# Reshaping a minibinder for the helicase loader DnaC

The target is the replicative helicase loader DnaC from Pseudomonadota; the sequence shown may be one domain of it.

Target sequence: MVELQHQRLMVLAEQLQLDSLIGAAPALSQQAVDQEWSYMDFLEHLLHEEKLARHQRKQAMYTRMAAFPAVKTFEEYDFTFATGAPQKQIQSLRSLSFIERNENIVLLGPSGVGKTHLAIAMGYEAVRAGIKVRFTTAADLLLQLSTSQRQGLTKRHSIAVSWPRNCSLSMK

Starting binder, 63 residues: MSEEEEAFVELLPRMFFPIRTFEYDDDEEDEEEREEAIEEARRFARELSRRSGKKTIIIRFRR

Here is the predicted structure of the unmutated complex.
Amino acid sequence: MVELQHQRLMVLAEQLQLDSLIGAAPALSQQAVDQEWSYMDFLEHLLHEEKLARHQRKQAMYTRMAAFPAVKTFEEYDFTFATGAPQKQIQSLRSLSFIERNENIVLLGPSGVGKTHLAIAMGYEAVRAGIKVRFTTAADLLLQLSTSQRQGLTKRHSIAVSWPRNCSLSMK
Amino acid sequence: MSEEEEAFVELLPRMFFPIRTFEYDDDEEDEEEREEAIEEARRFARELSRRSGKKTIIIRFRR
């Protein structure tokens, strides 16, 4: 009886691409009994599980596609690297408000102040927010923008760009 | 396939932070190098704005 129902639910979930929802259903069903959830509460938790799983898969895919040279986050950024750092502007970058304002960012300063770390961290924040990102060089970026305009395509790419000052590449 | 529909789909992936780092030495003898790096960053920012149609903000770090 329960096994046959579960089998029918698995078939339905596969057809509707709700694999994460149905995978979570046994544990959430027990939790619903334990916490005396209404039927609507249970349904909401199921849908949230599927939404969360889809977001995590999308984030993982966008992270791979971004081709970041290293894993760097804002949480790891050490503000003591640069005593003259514009901390208000850096905090604003974490909010990604420049994306909403449709702005580009150029980081300028001496070596060792965490510019590359910050650029990568901004990329990871964007991916966590479900935004498509691509790490590339400035030359490739400028070429891609020119090509898109010439072909009548208005494709915009999220780009975190770090140019090495010399021939040897260094991730700082 | 209409070009408008392809362009609409492609506009959803926005350009989010074209970021370039510009480095220079803080050596006093390299003041011309520092000024050249600053001007290079400004030239890049102008070109990026022109090609992307977006305003470009320069954030300057100091030691």

Every structure and every binding effect described here was computed, not measured.

## 1. Glu4→Ala with Pro18→Val

What happens when Glu4, on the binder's first helix, becomes alanine while Pro18, on its first strand, becomes valine?

Result: the candidate is expected to be a stronger binder, and both changes enter the working design. Residue 4 has no steady target contact before or after. Pro18 packs on the target's Asn104 and Leu141; Val18 instead forms backbone hydrogen bonds with Asn104 and Ile105. A likely reason is that proline's ring restricts backbone hydrogen bonding and valine does not. The pose also shifts, and the two changes were not separated.

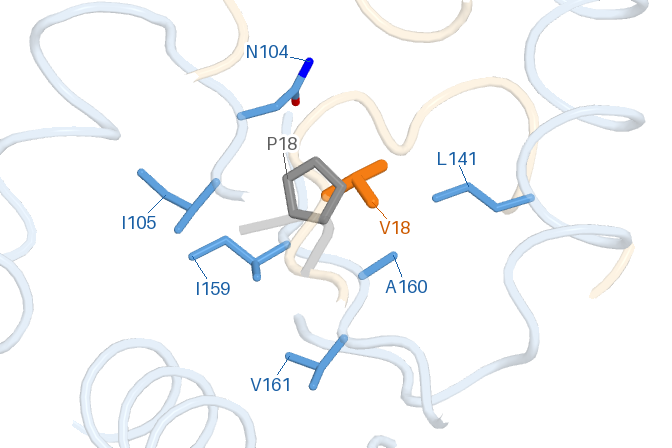
Pro18→Val in close-up, with the old side chain gray, the new one orange and target residues including Asn104, Ile105 and Leu141 blue. Each close-up shows one of several predicted models, with close polar atoms joined by dashes; the text counts only contacts that most of the models share.

## 2. Arg62→Ile

Arg62 sits in a loop near the binder's end, grazing the target's Gly84, Pro110 and Val113. Does isoleucine do more there?

Result: the candidate is predicted to bind about as well, so the working design keeps Arg62. Ile62 packs on Gly84 and gains backbone hydrogen bonds to Thr83 and Gly84. The arginine had no charged partner here, so perhaps little was at stake in either direction.

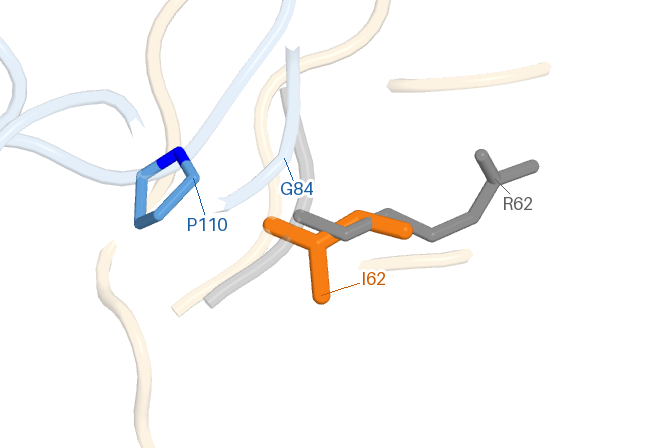
Arg62→Ile in close-up, with the target's Gly84 and Pro110.

## 3. Leu12→Gln with Asp30→Glu

Leu12 is on the first helix and Asp30 in a loop, and neither steadily touches the target. Can changing both still matter?

Result: no clear change in binding is predicted, and neither change is kept. Gln12 and Glu30 also lack steady target contacts. Elsewhere, the binder's Met15 now packs on Asn102, and Arg51 reaches Leu142 and Ser146. The contacts don't show why these gains fail to count.

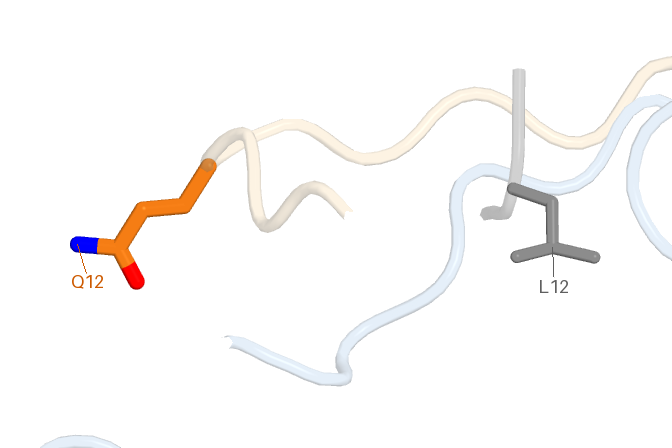
Leu12→Gln in close-up, with the old binder laid onto the new pose and no target residue near enough to draw.

## 4. Val18→Trp

Val18 holds the target's Asn104 and Ile105 through its backbone. What does a large aromatic side chain do at this strand position?

Result: the candidate is computed to be neither favorable nor unfavorable, and Val18 stays. Trp18 keeps both backbone hydrogen bonds and adds packing on Asn104, Leu141 and Ala160. Binder residues Ala4, Ala7 and Leu11 also gain contacts with the target's Leu142 or Leu145. As the backbone bonds survive, they may matter more here than side-chain bulk.

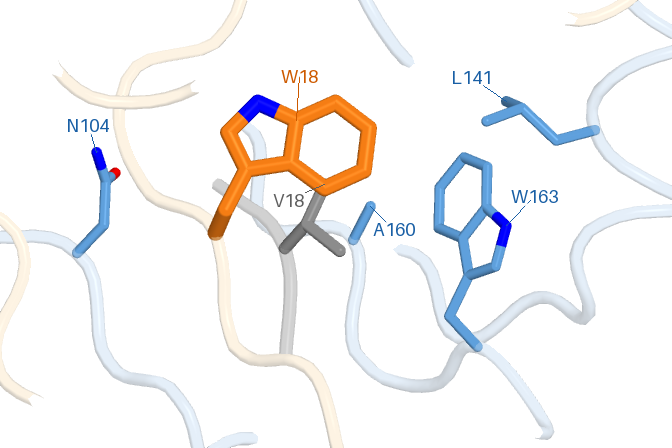
Val18→Trp in close-up, with the target's Asn104, Leu141, Ala160 and Trp163.

## 5. Glu23→Asp

Glu23, on the first strand, forms a salt bridge with the target's Lys115 and packs on Ser111. Does the shorter acid serve as well?

Result: predicted binding is about level, and Glu23 remains. Asp23 keeps the salt bridge, which fits its unchanged negative charge, but loses the packing. Its backbone gains a hydrogen bond to Arg165. The pose shifts, and the binder's Ile19 loses its backbone pairing with Ala160.

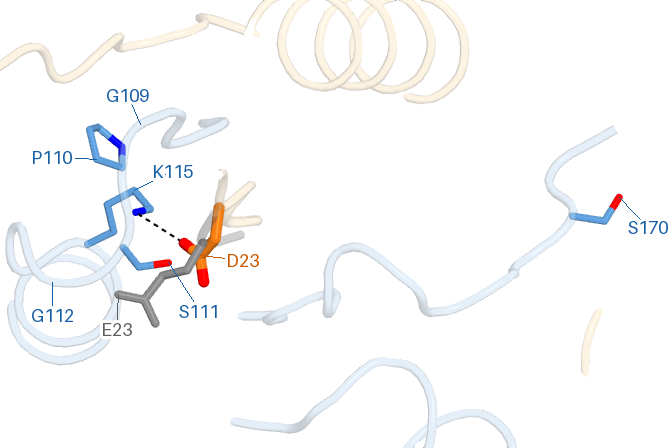
Glu23→Asp in close-up, with target residues including Lys115, Ser111 and Pro110.

## 6. Leu12→Gln

What does Leu12→Gln do on its own, without the change at residue 30?

Result: the complex is predicted to be neither stabilized nor destabilized, and Leu12 stays. This time Gln12 packs on the target's Lys132, where the leucine had no steady contact. A polar side chain is reasonable beside a lysine, though one such contact at the edge may add little. The pose shifts as well, with Val18 now packing on Asn104.

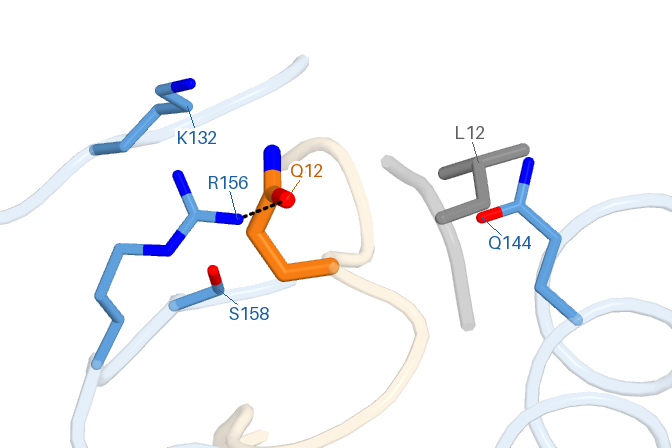
Leu12→Gln in close-up, with the target's Lys132, Gln144, Arg156 and Ser158.

## 7. Phe16→Arg

Phe16 lies in the loop leading into the first strand, making only slight contact with the target's Asn104 and Ser158. What if it becomes a long, positively charged arginine?

Result: the change is predicted to stabilize the complex, and Arg16 joins the working design. It packs on the target's Ile99 and Ile131, while its backbone hydrogen-bonds to Ser162. Arginine's long side chain may let it lie along these residues while its charge stays near water. The pose shifts too, bringing the binder's Met1, Ala7 and Phe8 onto Gln144, Leu169 and Val161, so the side chain may not deserve all the credit.

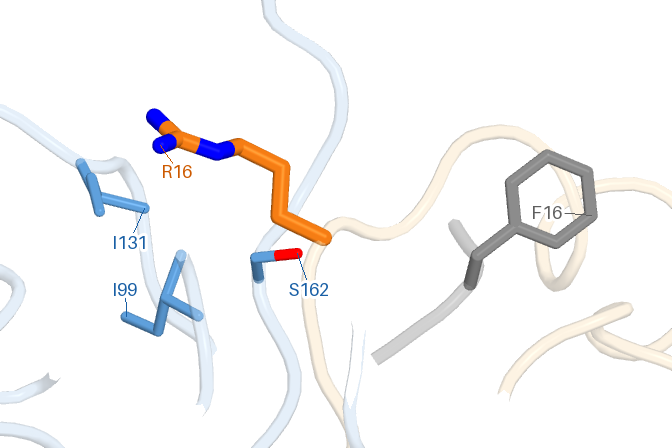
Phe16→Arg in close-up, with the old binder laid onto the new pose and the target's Ile99, Ile131 and Ser162.

## 8. Met15→Tyr with Thr21→Ile

Met15 packs on the target's Val161 and Trp163. Thr21, on the first strand, packs on Leu107 and Lys115 and hydrogen-bonds to Ser158 through both backbone and side chain. Can tyrosine and isoleucine replace them?

Result: the pair is expected to bind about equally well, and the working design is unchanged. Tyr15 packs on Trp163 and Cys167. Ile21 adds Thr116 but gives up the Ser158 bonds, as a side chain with no polar group might. The pose shifts, and the helix contacts of Met1, Ala7 and Phe8 are rearranged.

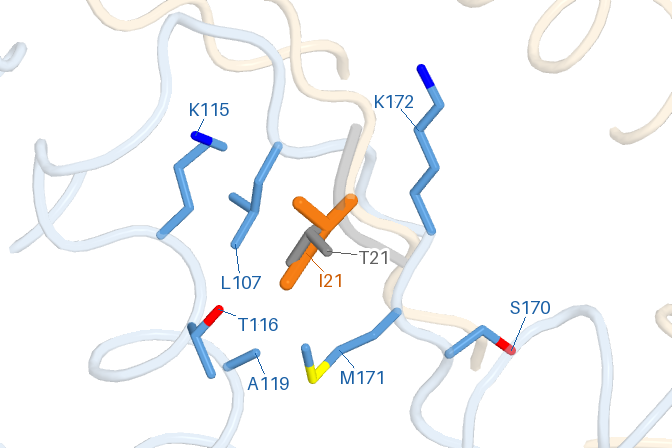
Thr21→Ile in close-up, with target residues including Leu107, Lys115 and Thr116.

## 9. Thr21→Val with Tyr24→Phe

Both residues are on the first strand; Tyr24 packs on the target's Leu108, Gly109 and Pro110. What if each loses its hydroxyl group?

Result: the candidate is computed to be on a par with the working design, which stands. Val21 still packs on Leu107 and Lys115, but its backbone pairs with Val161 instead of Ser158. Phe24 keeps all its packing, perhaps because its aromatic ring remains, while its backbone pairing with Ser111 is lost.

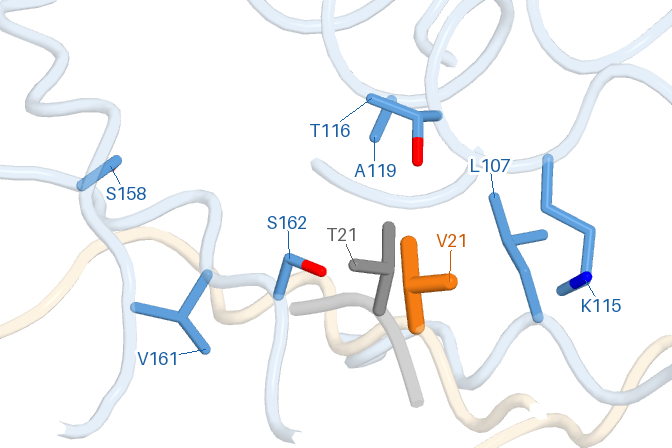
Thr21→Val in close-up, with target residues including Leu107, Lys115, Ser158 and Val161.

## 10. Pro13→Ala with Phe17→Asn

Pro13, on the first helix, has no steady target contact. Phe17, at the start of the strand, packs among the target's Phe98, Ile99, Ala126 and Val161. Can a small polar residue take its place?

Result: predicted binding barely differs, and neither change is adopted. Asn17 still packs on Phe98 and Ile99, and its side chain hydrogen-bonds to Ser158 and to the backbone of Phe98 and Glu103. Polar bonds may offset the lost greasy contact. Ala13, like Pro13, touches nothing steadily.

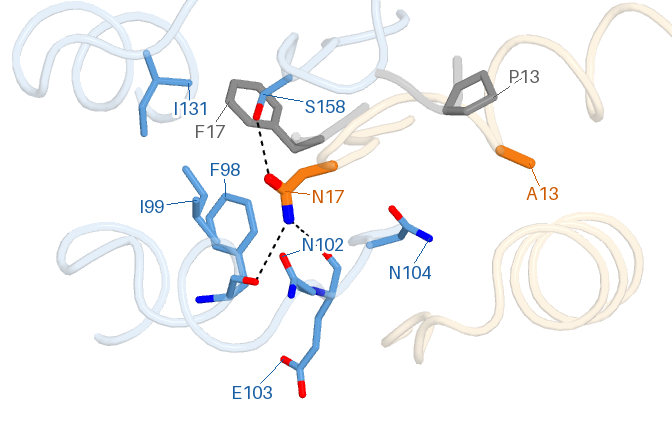
Phe17→Asn and Pro13→Ala in close-up, with target residues including Phe98, Ile99, Glu103 and Ser158.

## 11. Arg16→Lys

Does the loop position need arginine itself, or will another long, positive side chain do?

Result: the candidate is expected to be neither a stronger nor a weaker binder, so Arg16 stays. Lys16 keeps the packing on the target's Ile131 and the backbone hydrogen bond to Ser162, but loses Ile99. Similar length and the same charge may explain the near match.

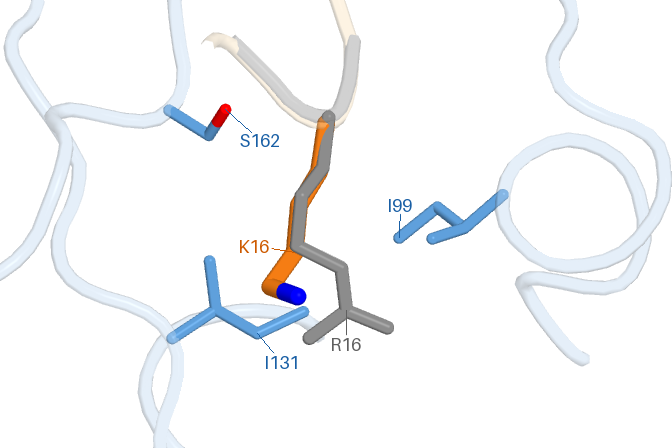
Arg16→Lys in close-up, with the target's Ile99, Ile131 and Ser162.

## 12. Phe8→Leu with Thr21→Ile

Phe8, on the first helix, packs on the target's Val161. What if it shrinks to leucine while Thr21 becomes isoleucine?

Result: no real shift in binding is predicted, and both original residues remain. Leu8 moves to the target's Leu141 and Met171. Ile21 packs on Leu107, Lys115, Thr116 and Ala119, again without the Ser158 bonds. Greasy contact may be making up for lost polar contact.

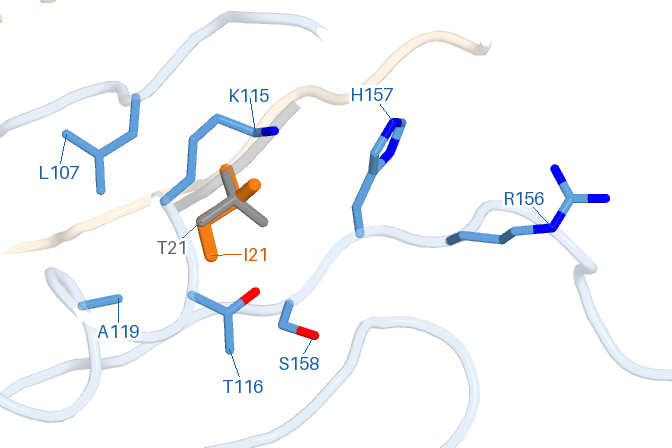
Thr21→Ile in close-up, with target residues including Leu107, Thr116, Ala119 and Ser158.

## 13. Thr21→Asn

What does a polar amide do at position 21, with nothing else changed?

Result: the candidate is computed to be about as favorable as the working design, which keeps Thr21. Asn21 still packs on the target's Leu107 and Lys115, and trades the Ser158 bonds for one to Thr116. That swap of polar partners may explain the even outcome, although contacts at binder residues 7, 11 and 16 are also lost.

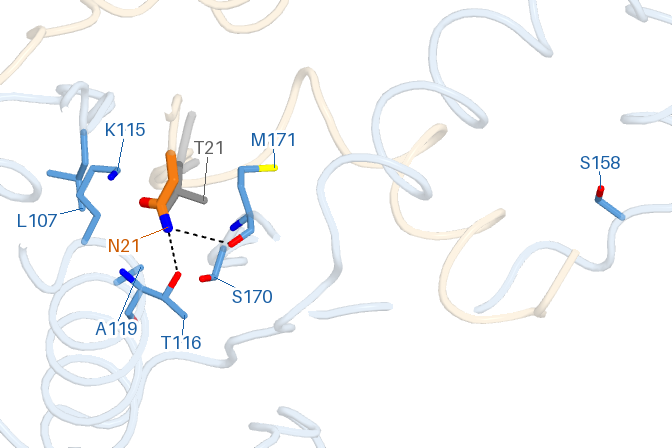
Thr21→Asn in close-up, with target residues including Leu107, Lys115, Thr116 and Ser158.

## 14. Lys54→Arg

Lys54, in the loop before the second strand, packs on the target's Asn102. Does arginine find more to hold?

Result: the complex is predicted to be about equally stable, and Lys54 stays. Arg54 keeps Asn102 and adds packing and a hydrogen bond at Asn104, as its larger polar group allows. Meanwhile the binder's Phe22 loses its contact with His157, which may cancel some of the gain.

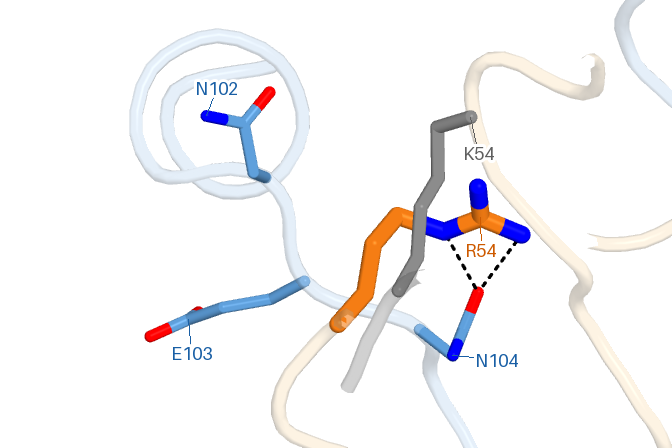
Lys54→Arg in close-up, with the target's Asn102, Glu103 and Asn104.

## 15. Asp26→Ser

Asp26, in the loop after the first strand, packs on the target's Pro110. Is its charge needed?

Result: predicted binding holds steady, and Asp26 is retained. Ser26 only brushes Pro110 and Ser111. The aspartate had no salt bridge to lose, which may be why its removal costs little. Leu11 and Met15 also lose contacts around Trp163, for reasons the contacts don't reveal.

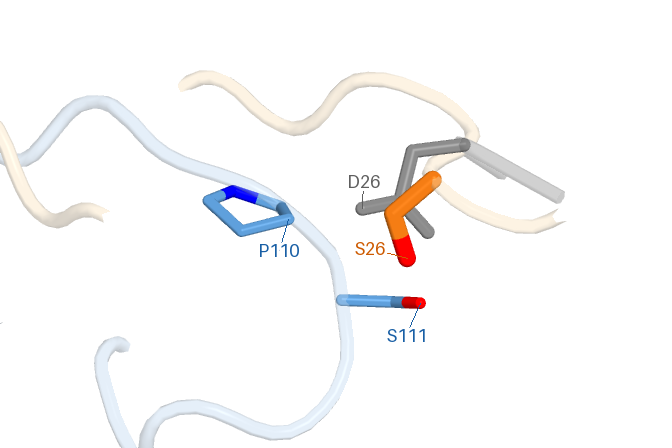
Asp26→Ser in close-up, with the target's Pro110 and Ser111.

## 16. Arg16→Lys with Glu40→Leu

Glu40, on the second helix, lightly touches the target's Ser148 and Gln149. What if it turns greasy while Arg16 becomes lysine?

Result: the pair is expected to perform much like the working design, which is left alone. Leu40 packs on the target's Leu153, a sensible match of nonpolar side chains. Lys16 again keeps Ile131 and loses Ile99. Contacts from Met1, Phe22 and Phe44 disappear, perhaps balancing the gain.

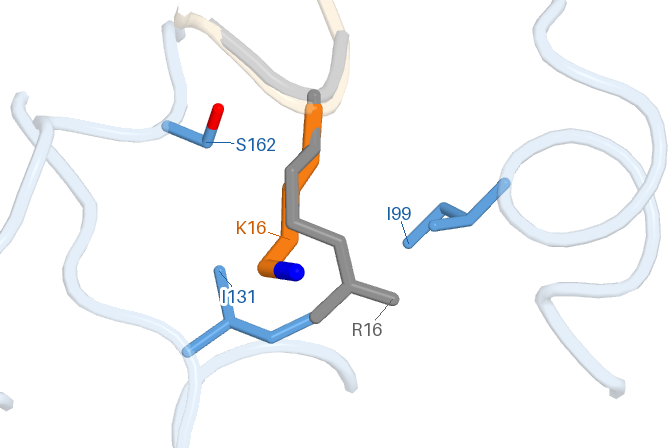
Arg16→Lys in close-up, with the target's Ile99, Ile131 and Ser162.

## 17. Lys55→Pro

Lys55 opens the second strand, where its backbone pairs with the target's Asn104. Can proline sit there?

Result: the change is computed to be neutral, and Lys55 stays. Pro55 keeps the backbone pairing with Asn104. The lysine side chain had no steady target contact of its own, so its loss may matter little.

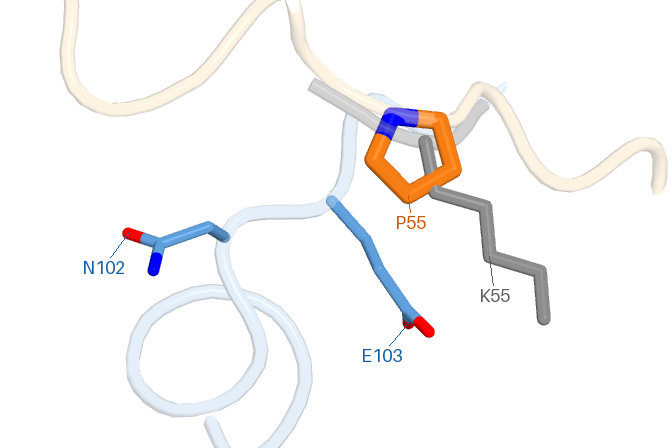
Lys55→Pro in close-up, with the target's Asn102 and Glu103.

## 18. Ile57→Val

Ile57, on the second strand, packs on the target's Glu103 and Ile105. Does trimming it matter?

Result: the candidate is predicted to bind about as well, and Ile57 remains. The smaller Val57 loses Ile105 but keeps Glu103 and the backbone hydrogen bonds with Asn104 and Val106. That preserved pairing may explain the small effect.

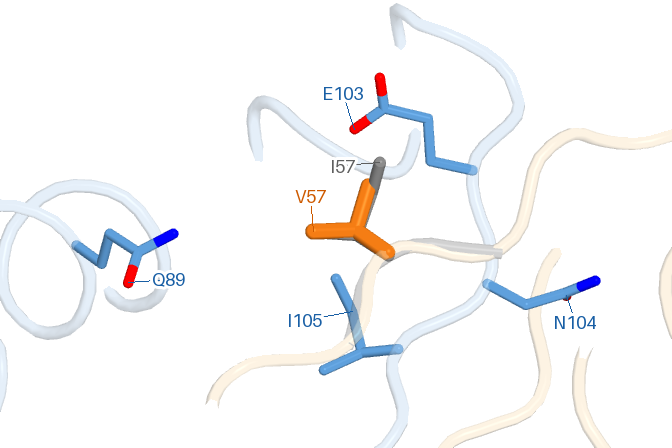
Ile57→Val in close-up, with the target's Gln89, Glu103, Asn104 and Ile105.

## What this target wants from a binder

The best design overall is the start plus Glu4→Ala, Pro18→Val and Phe16→Arg, and it is expected to be a stronger binder than the start.

Final binder: MSEAEEAFVELLPRMRFVIRTFEYDDDEEDEEEREEAIEEARRFARELSRRSGKKTIIIRFRR

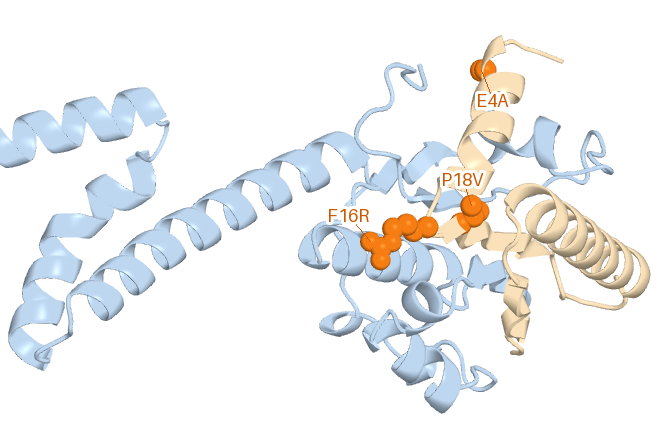
The whole final complex, with the target pale blue, the binder pale orange and the changed side chains as orange spheres.

The predictions favor a binder whose two strands pair with the target's strands. Residues 17 to 24 and 55 to 61 carry most of this, so their backbones should stay free to bond. At position 18, valine and tryptophan both keep the pairing and score alike in prediction; proline is best avoided, though its replacement was tested only alongside Glu4→Ala. That is no general ban, since proline at 55 is predicted to be tolerated.

Position 16 favors a long, positive side chain: arginine and lysine look equivalent, and phenylalanine less suitable. Position 23 wants an acid to face the target's Lys115, and either acid will do. Position 21 is forgiving, accepting threonine or asparagine alone and isoleucine or valine in pairs. Position 17 can be aromatic or, with Pro13→Ala, a polar asparagine.

Ile59 and Phe61 fill a greasy patch around the target's Leu93, Leu107 and Leu118, while Ile38, Ala41 and Phe44 cover Leu108, Val106 and Leu145. These five were never varied, so keeping them nonpolar is advice from contacts alone. Finally, avoid counting contacts as progress: several candidates gained them with no predicted benefit.